Designing a minibinder against a RelE/StbE toxin

The target is a type II toxin-antitoxin system mRNA interferase toxin of the RelE/StbE family, from the Patescibacteria group.

Target sequence: MIVTTTRKFDKKFRKQSIQIKTAFKNRVEIFLKNSDDPILKIHRLSGKLRDLWSFNVTGDVRVVFDRSRREIAIFVDIGTHSELYS

Starting binder sequence: MEEMRRLMEELGKAKPEEQGQVMAKHNRLFNDAKSLAEIDGYVSIILEAIEEGRVDEDAALALVSLMKMFYDPDESDDEELKRRFERAKERYQ

A model of the two together, with the target as the first chain:
């Protein structure tokens, strides 16, 4: 599965700390090798974000992504649980 | 530069379901610290491969997105680099 990003994701990612960016690099590598790896804790979202998915980066930080296209994940948002679901 | 050209060759041969693993194999291209000149050279190689039709355009442009996540082209003095990133990203938005 390959990865691309939206403008919203890019803007929010640029503002993340170096610690978050470093953790993200590790998780993206895992995701590219096997998007079903249990360490990612991938799950489908509900409510406002229904039909989207998330994976864990570190601590409370998640990436929200669209899986509707075959073999392409579109990263649409990144942030803490509070930031993403408020 | 030679690793990026190798990545392009491998992507051109890979099935769609294999492309993510190919990118992960070459993760040092976007995980290690890079100079602006290195990033510029990498983007040029990727865009040339797309123009020549030797790689899946979606896979190559996805790699540009990954590189942009670790490098901010808006801080670049190279206007062509900025334009190449913007053009590539428009295809996914």
């Amino acid at each position: 599965m390959i990865v691309t990003t939206t403008r919203k994701f890019d803007k929010k990612f640029r503002k993340q700390s170096i610690q978050i960016k470093t953790a993200f690099k590790n998780r993206v590598e895992i995701f590219l090798k096997n998007s079903d790896d249990p360490i990612l804790k991938i799950h489908r979202l509900s409510g406002k974000l229904r039909d989207l998915w998330s994976f864990n980066v570190t601590g409370d930080v998640r990436v929200v992504f669209d899986r509707s296209r075959r073999e392409i994940a579109i990263f649409v948002d990144i942030g803490t649980h509070s930031e993403l679901y408020s | 530069m030679e690793e990026m050209r190798r990545l392009m060759e491998e992507l051109g041969k890979a099935k769609p379901e294999e492309q993510g693993q190919v990118m992960a194999k070459h993760n040092r291209l976007f995980n290690d610290a890079k100079s602006l000149a290195e990033i510029d050279g990498y983007v040029s190689i990727i865009l040339e491969a797309i123009e020549e039709g030797r790689v899946d355009e979606d896979a190559a442009l996805a790699l540009v997105s990954l590189m942009k996540m670790f490098y901010d082209p808006d801080e670049s003095d190279d206007e062509e680099l900025k334009r190449r990133f913007e053009r590539a990203k428009e295809r996914y938005q």

Every structure and binding outcome here is computed, and none has been measured.

Is the variant with asparagine in place of Gln19 and glutamine in place of Asn31 predicted to be the better binder? No, it is predicted to be far worse than the reference, meaning the best design so far, here the starting one. Both positions lie in the binder's second helix, where Gln19 grazes target Ile2 and Asn31 grazes target Lys25 and Glu29. The variant cannot be placed reliably on the target, and neither change can be blamed alone.

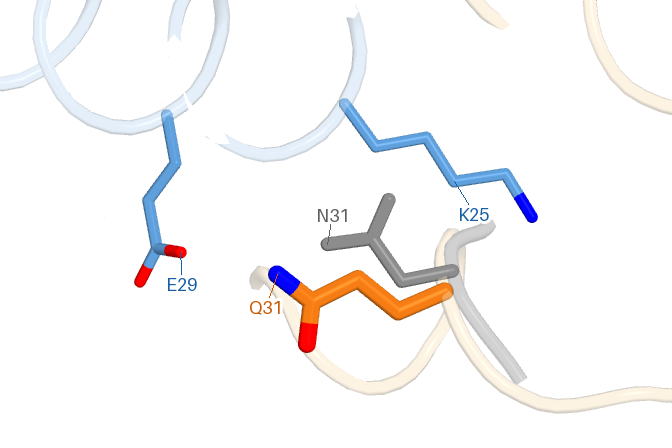
Glutamine (orange) in place of Asn31 (gray), overlaid on the reference pose, with target Lys25 and Glu29 (blue). In every panel, a dashed line is a polar contact in that particular model; some don't hold up in repeat predictions, and the text doesn't count them.

Does phenylalanine in place of Met69 make the binder bind better? Yes, predicted binding rises sharply. From the fourth helix, methionine lies against target Thr5, Phe9, Phe13 and Phe24. Phenylalanine meets target Thr5, Phe24 and Val28, and its backbone hydrogen-bonds to target Lys25. A rigid ring probably fills this largely nonpolar pocket better than a flexible chain. This variant becomes the reference.

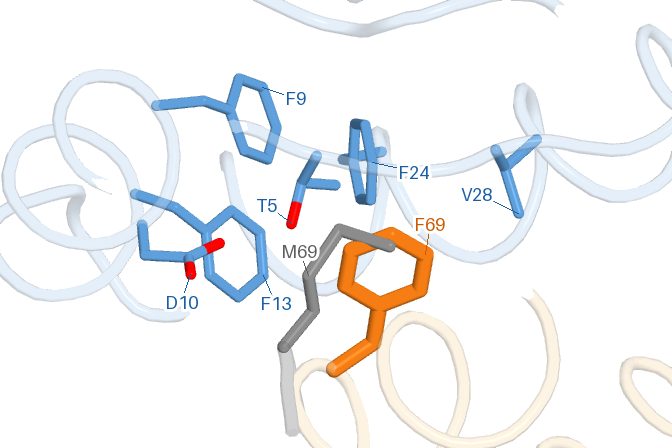
Phenylalanine in place of Met69, with target Thr5, Phe9, Phe13, Phe24 and Val28.

With tyrosine in place of Asn31 and serine in place of Leu61, is the binder better, worse or equivalent? Much worse, by prediction. In the reference, Asn31 hydrogen-bonds to target Glu29 and the backbone of target Lys25, while Leu61, in the binder's fourth helix, just reaches target Thr4. No dependable binding arrangement emerges for the variant, so contacts cannot show which change does the harm.

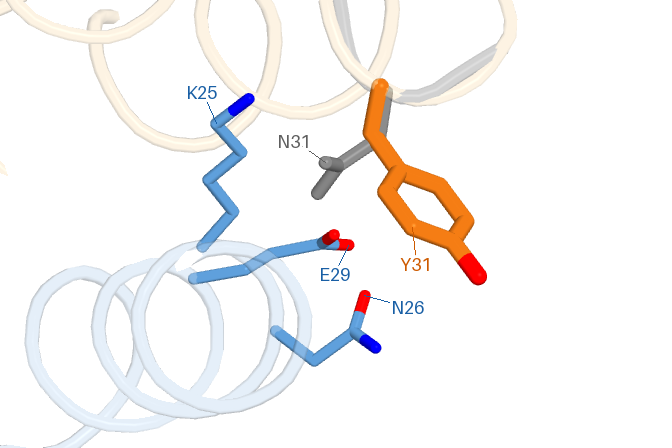
Tyrosine in place of Asn31, overlaid on the reference pose, with target Lys25, Asn26 and Glu29.

Is the variant with tyrosine in place of Phe69 a stronger binder? No, it is predicted to be far weaker. The ring still meets target Thr5 and Phe24, trades target Val28 for Phe9 and Phe13, and adds hydrogen bonds to target Thr5 and Asp10. Those bonds may not repay the cost of stripping water from the hydroxyl in such greasy surroundings.

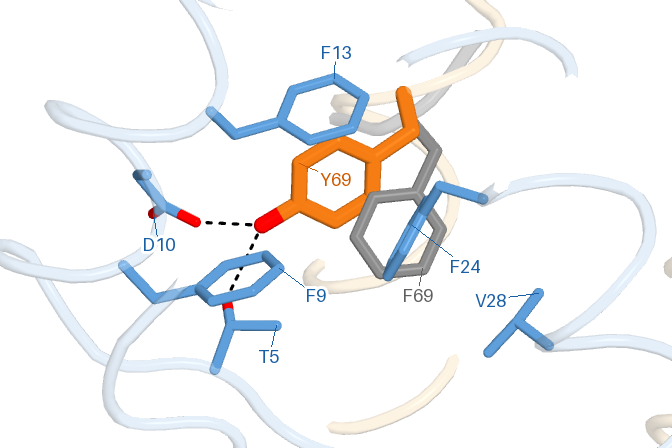
Tyrosine in place of Phe69, with target Thr5, Phe9, Asp10, Phe13 and Phe24.

Do leucine in place of Asn27 and arginine in place of Leu61 weaken the interaction? No, the modelled interaction tightens. In the second helix, Asn27 hydrogen-bonds to the backbone of target Lys25 and touches target Glu29 and Leu32. Leucine gives up the bond, keeps the other contacts and adds target Val28, a plausible match for a nonpolar side chain. Binder Arg61 rests more fully on target Thr4 than leucine does, and binder Met23 settles against target Ile2. This trial cannot divide the credit, and both changes enter the reference.

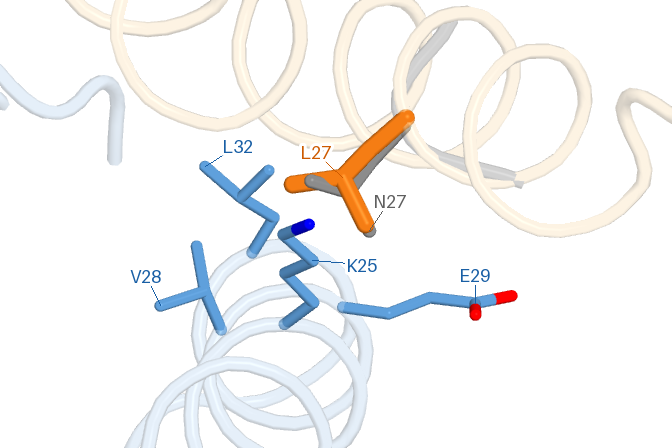
Leucine in place of Asn27, with target Lys25, Val28, Glu29 and Leu32.

Does valine in place of Met23 improve binding? No, it makes predicted binding worse. Methionine extends from the second helix to target Ile2, whereas valine only brushes target Leu32, probably because it is too short. Binder Gln21 and Ala24 also lose packing against target Lys33, and binder Asp58 loses its salt bridge to target Arg69.

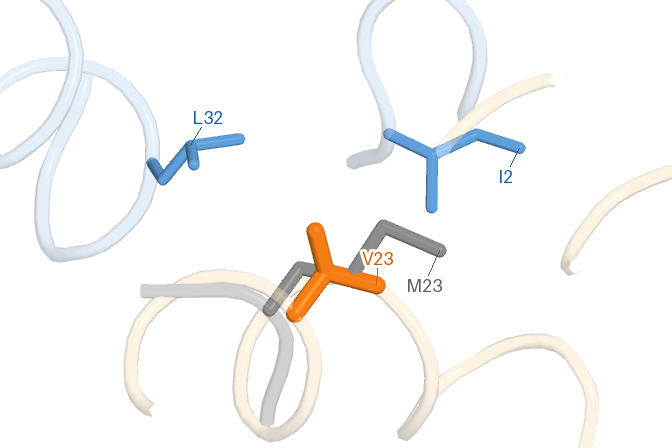
Valine in place of Met23, with target Ile2 and Leu32.

Is the variant with methionine back in place of Phe69 predicted to be the better binder? No, it is predicted to be much worse. Methionine retains target Thr5 and Phe24 but loses target Phe13 and the backbone hydrogen bond to target Lys25. Binder Leu27 also parts from target Val28, suggesting that the ring helps seat the neighbouring helix.

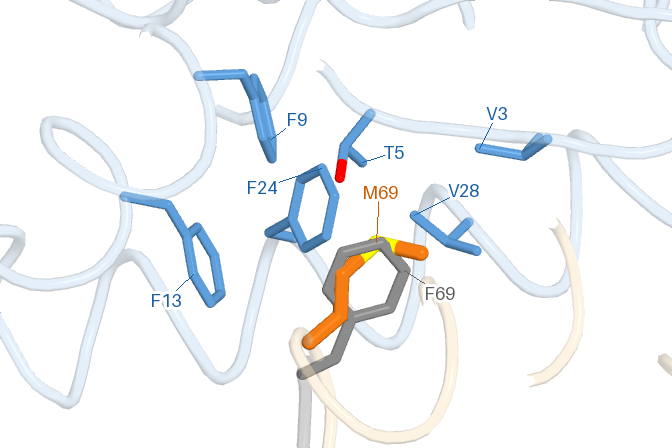
Methionine in place of Phe69, with target Thr5, Phe13, Phe24 and Val28.

With Leu27 and Arg61 now in the binder, does tyrosine in place of Phe69 make it bind better? No, predicted binding again falls steeply. Tyrosine keeps phenylalanine's contacts, reaches target Phe9 and hydrogen-bonds to target Thr5 and Asp10, while binder Gln21 and Ser65 lose hydrogen bonds to the target backbone. The pocket seems to disfavor the hydroxyl in either setting.

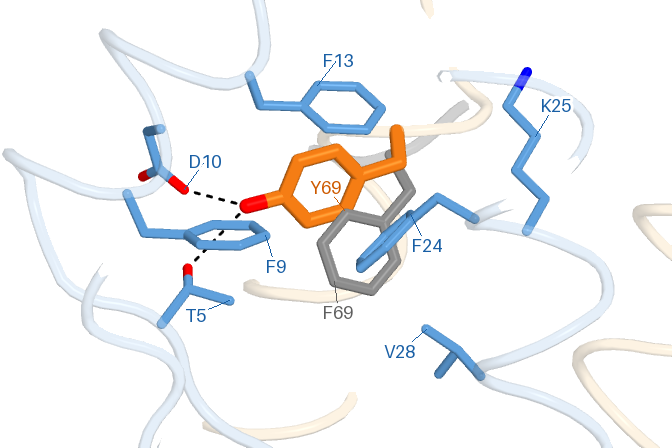
Tyrosine in place of Phe69, with target Thr5, Asp10, Phe13, Phe24 and Lys25.

Does asparagine in place of Asp74 leave the binder better, worse or equivalent? Equivalent, as computed. Neither side chain holds a lasting contact with the target from this loop, which may be why removing the charge matters little. The reference keeps aspartate.

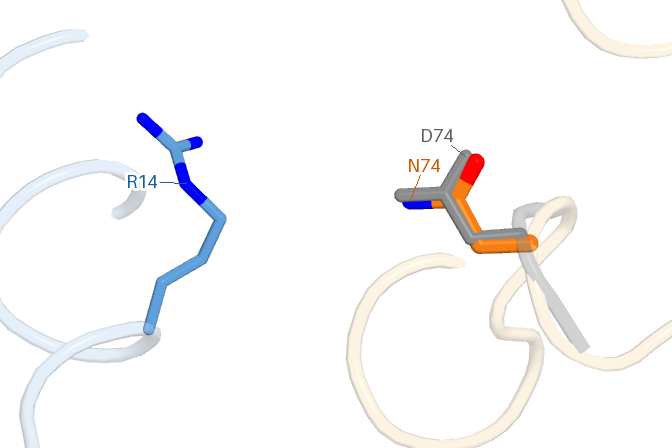
Asparagine in place of Asp74, with target Arg14.

Is the variant with asparagine back in place of Leu27 a stronger binder? No, it is expected to be far weaker. Leucine covers target Val28, Glu29 and Leu32, while the variant has no trustworthy placement. Because binder Arg61 stays, this trial isolates leucine as important in the current design, probably for its nonpolar packing.

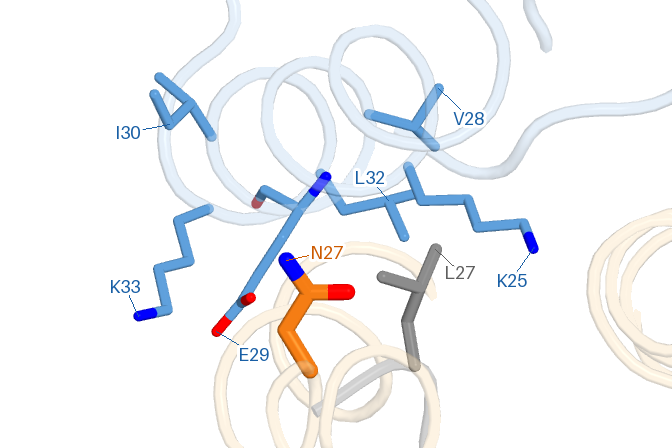
Asparagine in place of Leu27, overlaid on the reference pose, with target Val28, Glu29 and Leu32.

Does tyrosine in place of Phe70 weaken the interaction? No, the predicted interaction is essentially unaffected. Either ring leans from the fourth helix onto target Lys25, although binder Gln21 loses its hold on target Lys33 in the variant. Unlike at binder position 69, the hydroxyl may stay exposed to water. The change is not kept.

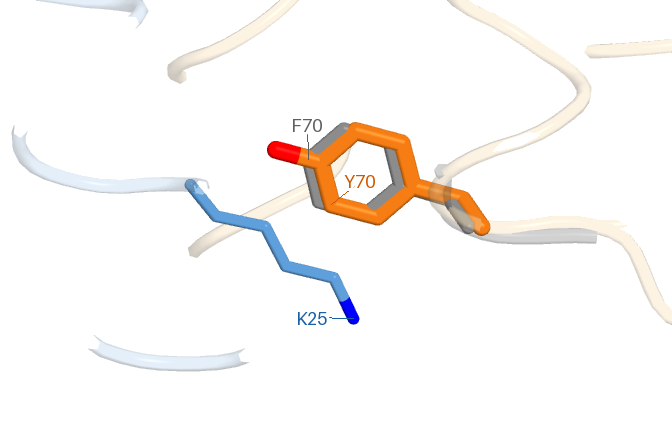
Tyrosine in place of Phe70, with target Lys25.

Does tyrosine in place of Ala24 improve binding? No, it is predicted to be roughly neutral. Alanine, in the second helix, touches target Leu32 and Lys33, and the larger ring also reaches target Glu29. Binder Gln21 loses its contacts with target Lys33, perhaps offsetting the gain. Alanine stays.

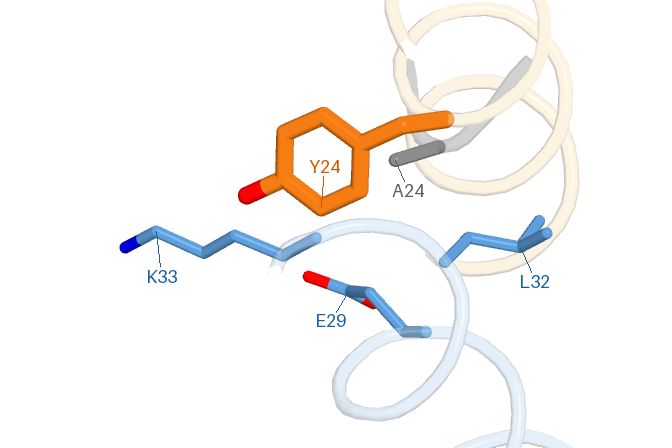
Tyrosine in place of Ala24, with target Glu29, Leu32 and Lys33.

Is the variant with leucine in place of Asn31 predicted to be the better binder? Yes, it is predicted to be better. Leucine gives up asparagine's hydrogen bonds to target Glu29 and the backbone of target Lys25, but still lies against that lysine, whose long carbon chain may suit a nonpolar partner. Binder Gln21 also trades a hydrogen bond to the backbone of target Lys33 for one between its own backbone and that of target Leu32. This variant becomes the reference.

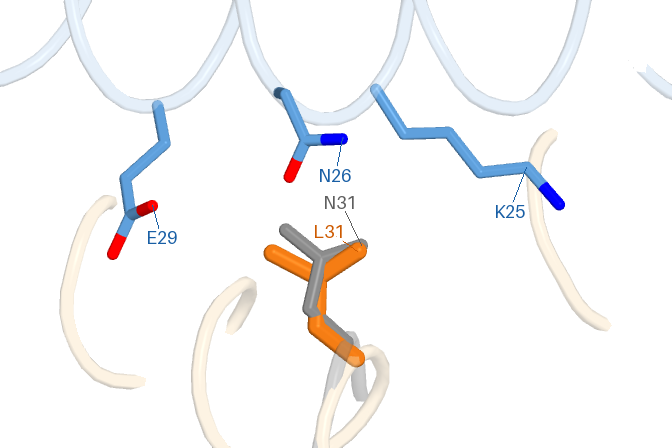
Leucine in place of Asn31, with target Lys25, Asn26 and Glu29.

Does arginine in place of Leu27 make the binder bind better? No, predicted binding is far worse. The binder docks differently, with arginine forming salt bridges to target Asp51 and Asp66 instead of covering target Val28, Glu29 and Leu32. The original patch probably cannot accommodate a long, charged side chain.

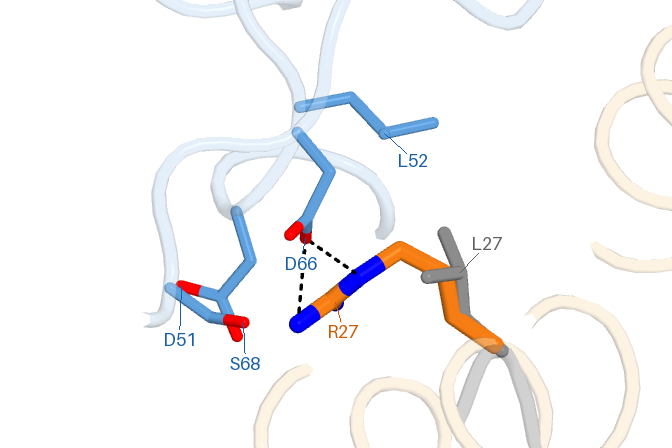
Arginine in place of Leu27, overlaid on the variant's pose, with target Asp51, Leu52 and Asp66.

With proline in place of Gly20, is the binder better, worse or equivalent? Far worse, by prediction. Glycine lightly touches target Met1, Ile2 and Leu32, whereas the variant binds in another arrangement, with proline against target Lys48 and Arg50. Proline may distort the second helix or crowd its approach to the target.

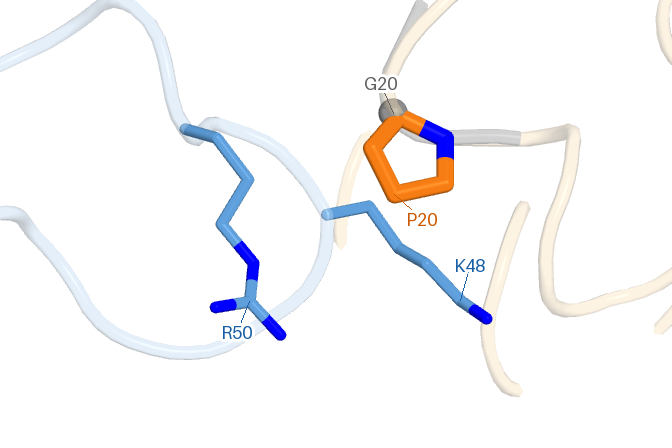
Proline in place of Gly20, overlaid on the variant's pose, with target Lys48 and Arg50.

Is the variant with arginine in place of Ala24 a stronger binder? No, it is modelled as weaker. Arginine keeps alanine's contacts with target Leu32 and Lys33 and adds a salt bridge to target Glu29, but binder Gln21 loses its backbone bond to target Leu32 and its packing on target Lys33. Since bulky tyrosine is tolerated here in an earlier reference, positive charge beside that lysine is a likelier problem than size.

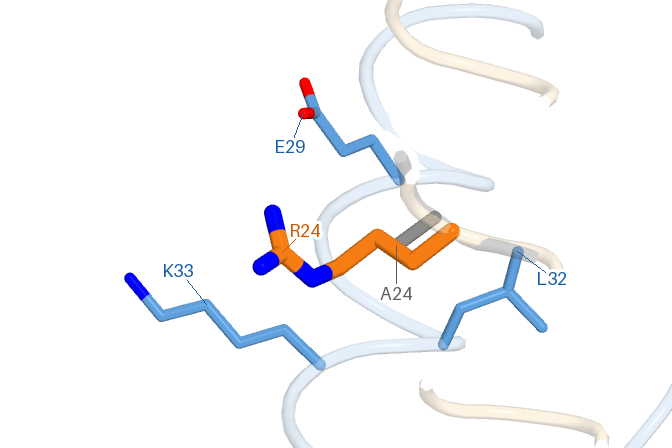
Arginine in place of Ala24, with target Glu29, Leu32 and Lys33.

Does arginine in place of Lys68 weaken the interaction? Yes, it greatly weakens the predicted interaction. Lysine, in the fourth helix, forms a salt bridge with target Asp10. The variant sits differently, with the arginine hydrogen-bonding to target Lys8 and Ser86. The contacts do not explain why a change that preserves charge costs so much.

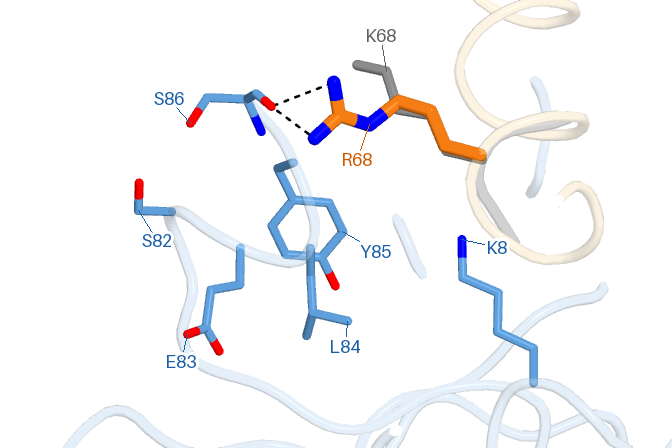
Arginine in place of Lys68, overlaid on the variant's pose, with target Lys8 and Ser86.

The best design overall carries leucine in place of both Asn27 and Asn31, arginine in place of Leu61 and phenylalanine in place of Met69. It is predicted to bind far better than the starting design, with a confidently modelled interface.

Final binder sequence: MEEMRRLMEELGKAKPEEQGQVMAKHLRLFLDAKSLAEIDGYVSIILEAIEEGRVDEDAARALVSLMKFFYDPDESDDEELKRRFERAKERYQ

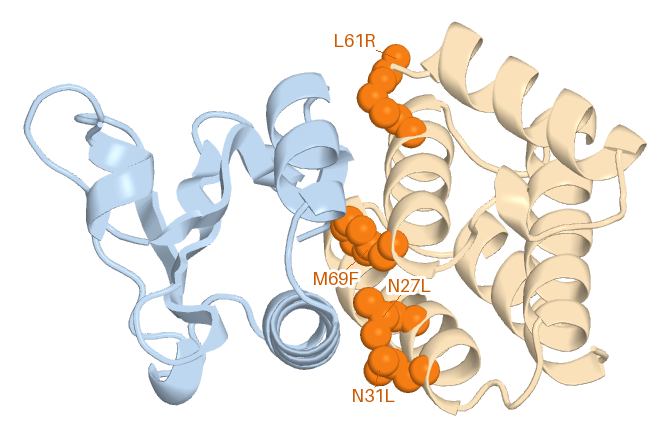
The final complex, with the target pale blue, the binder pale orange and side chains that differ from the start as orange spheres.

The predictions favor a binder that presents nonpolar side chains from its second and fourth helices. Its position 69 does best with phenylalanine against target Thr5, Phe13 and Phe24. Leucine suits binder position 27, over target Val28 and Leu32, and position 31, along target Lys25, while methionine at binder position 23 has the reach for target Ile2. Around this core, salt bridges join binder Lys68 to target Asp10 and binder Asp58 to target Arg69. Binder Arg61 touches target Thr4, though its own contribution is untested.

In the binder, the predictions tolerate tyrosine at 24 or 70 and asparagine at 74. They disfavor tyrosine or methionine at 69, asparagine or arginine at 27, valine at 23, proline at 20 and arginine at 24 or 68. On this surface, they tend to reward a good nonpolar fit over an added hydrogen bond or salt bridge.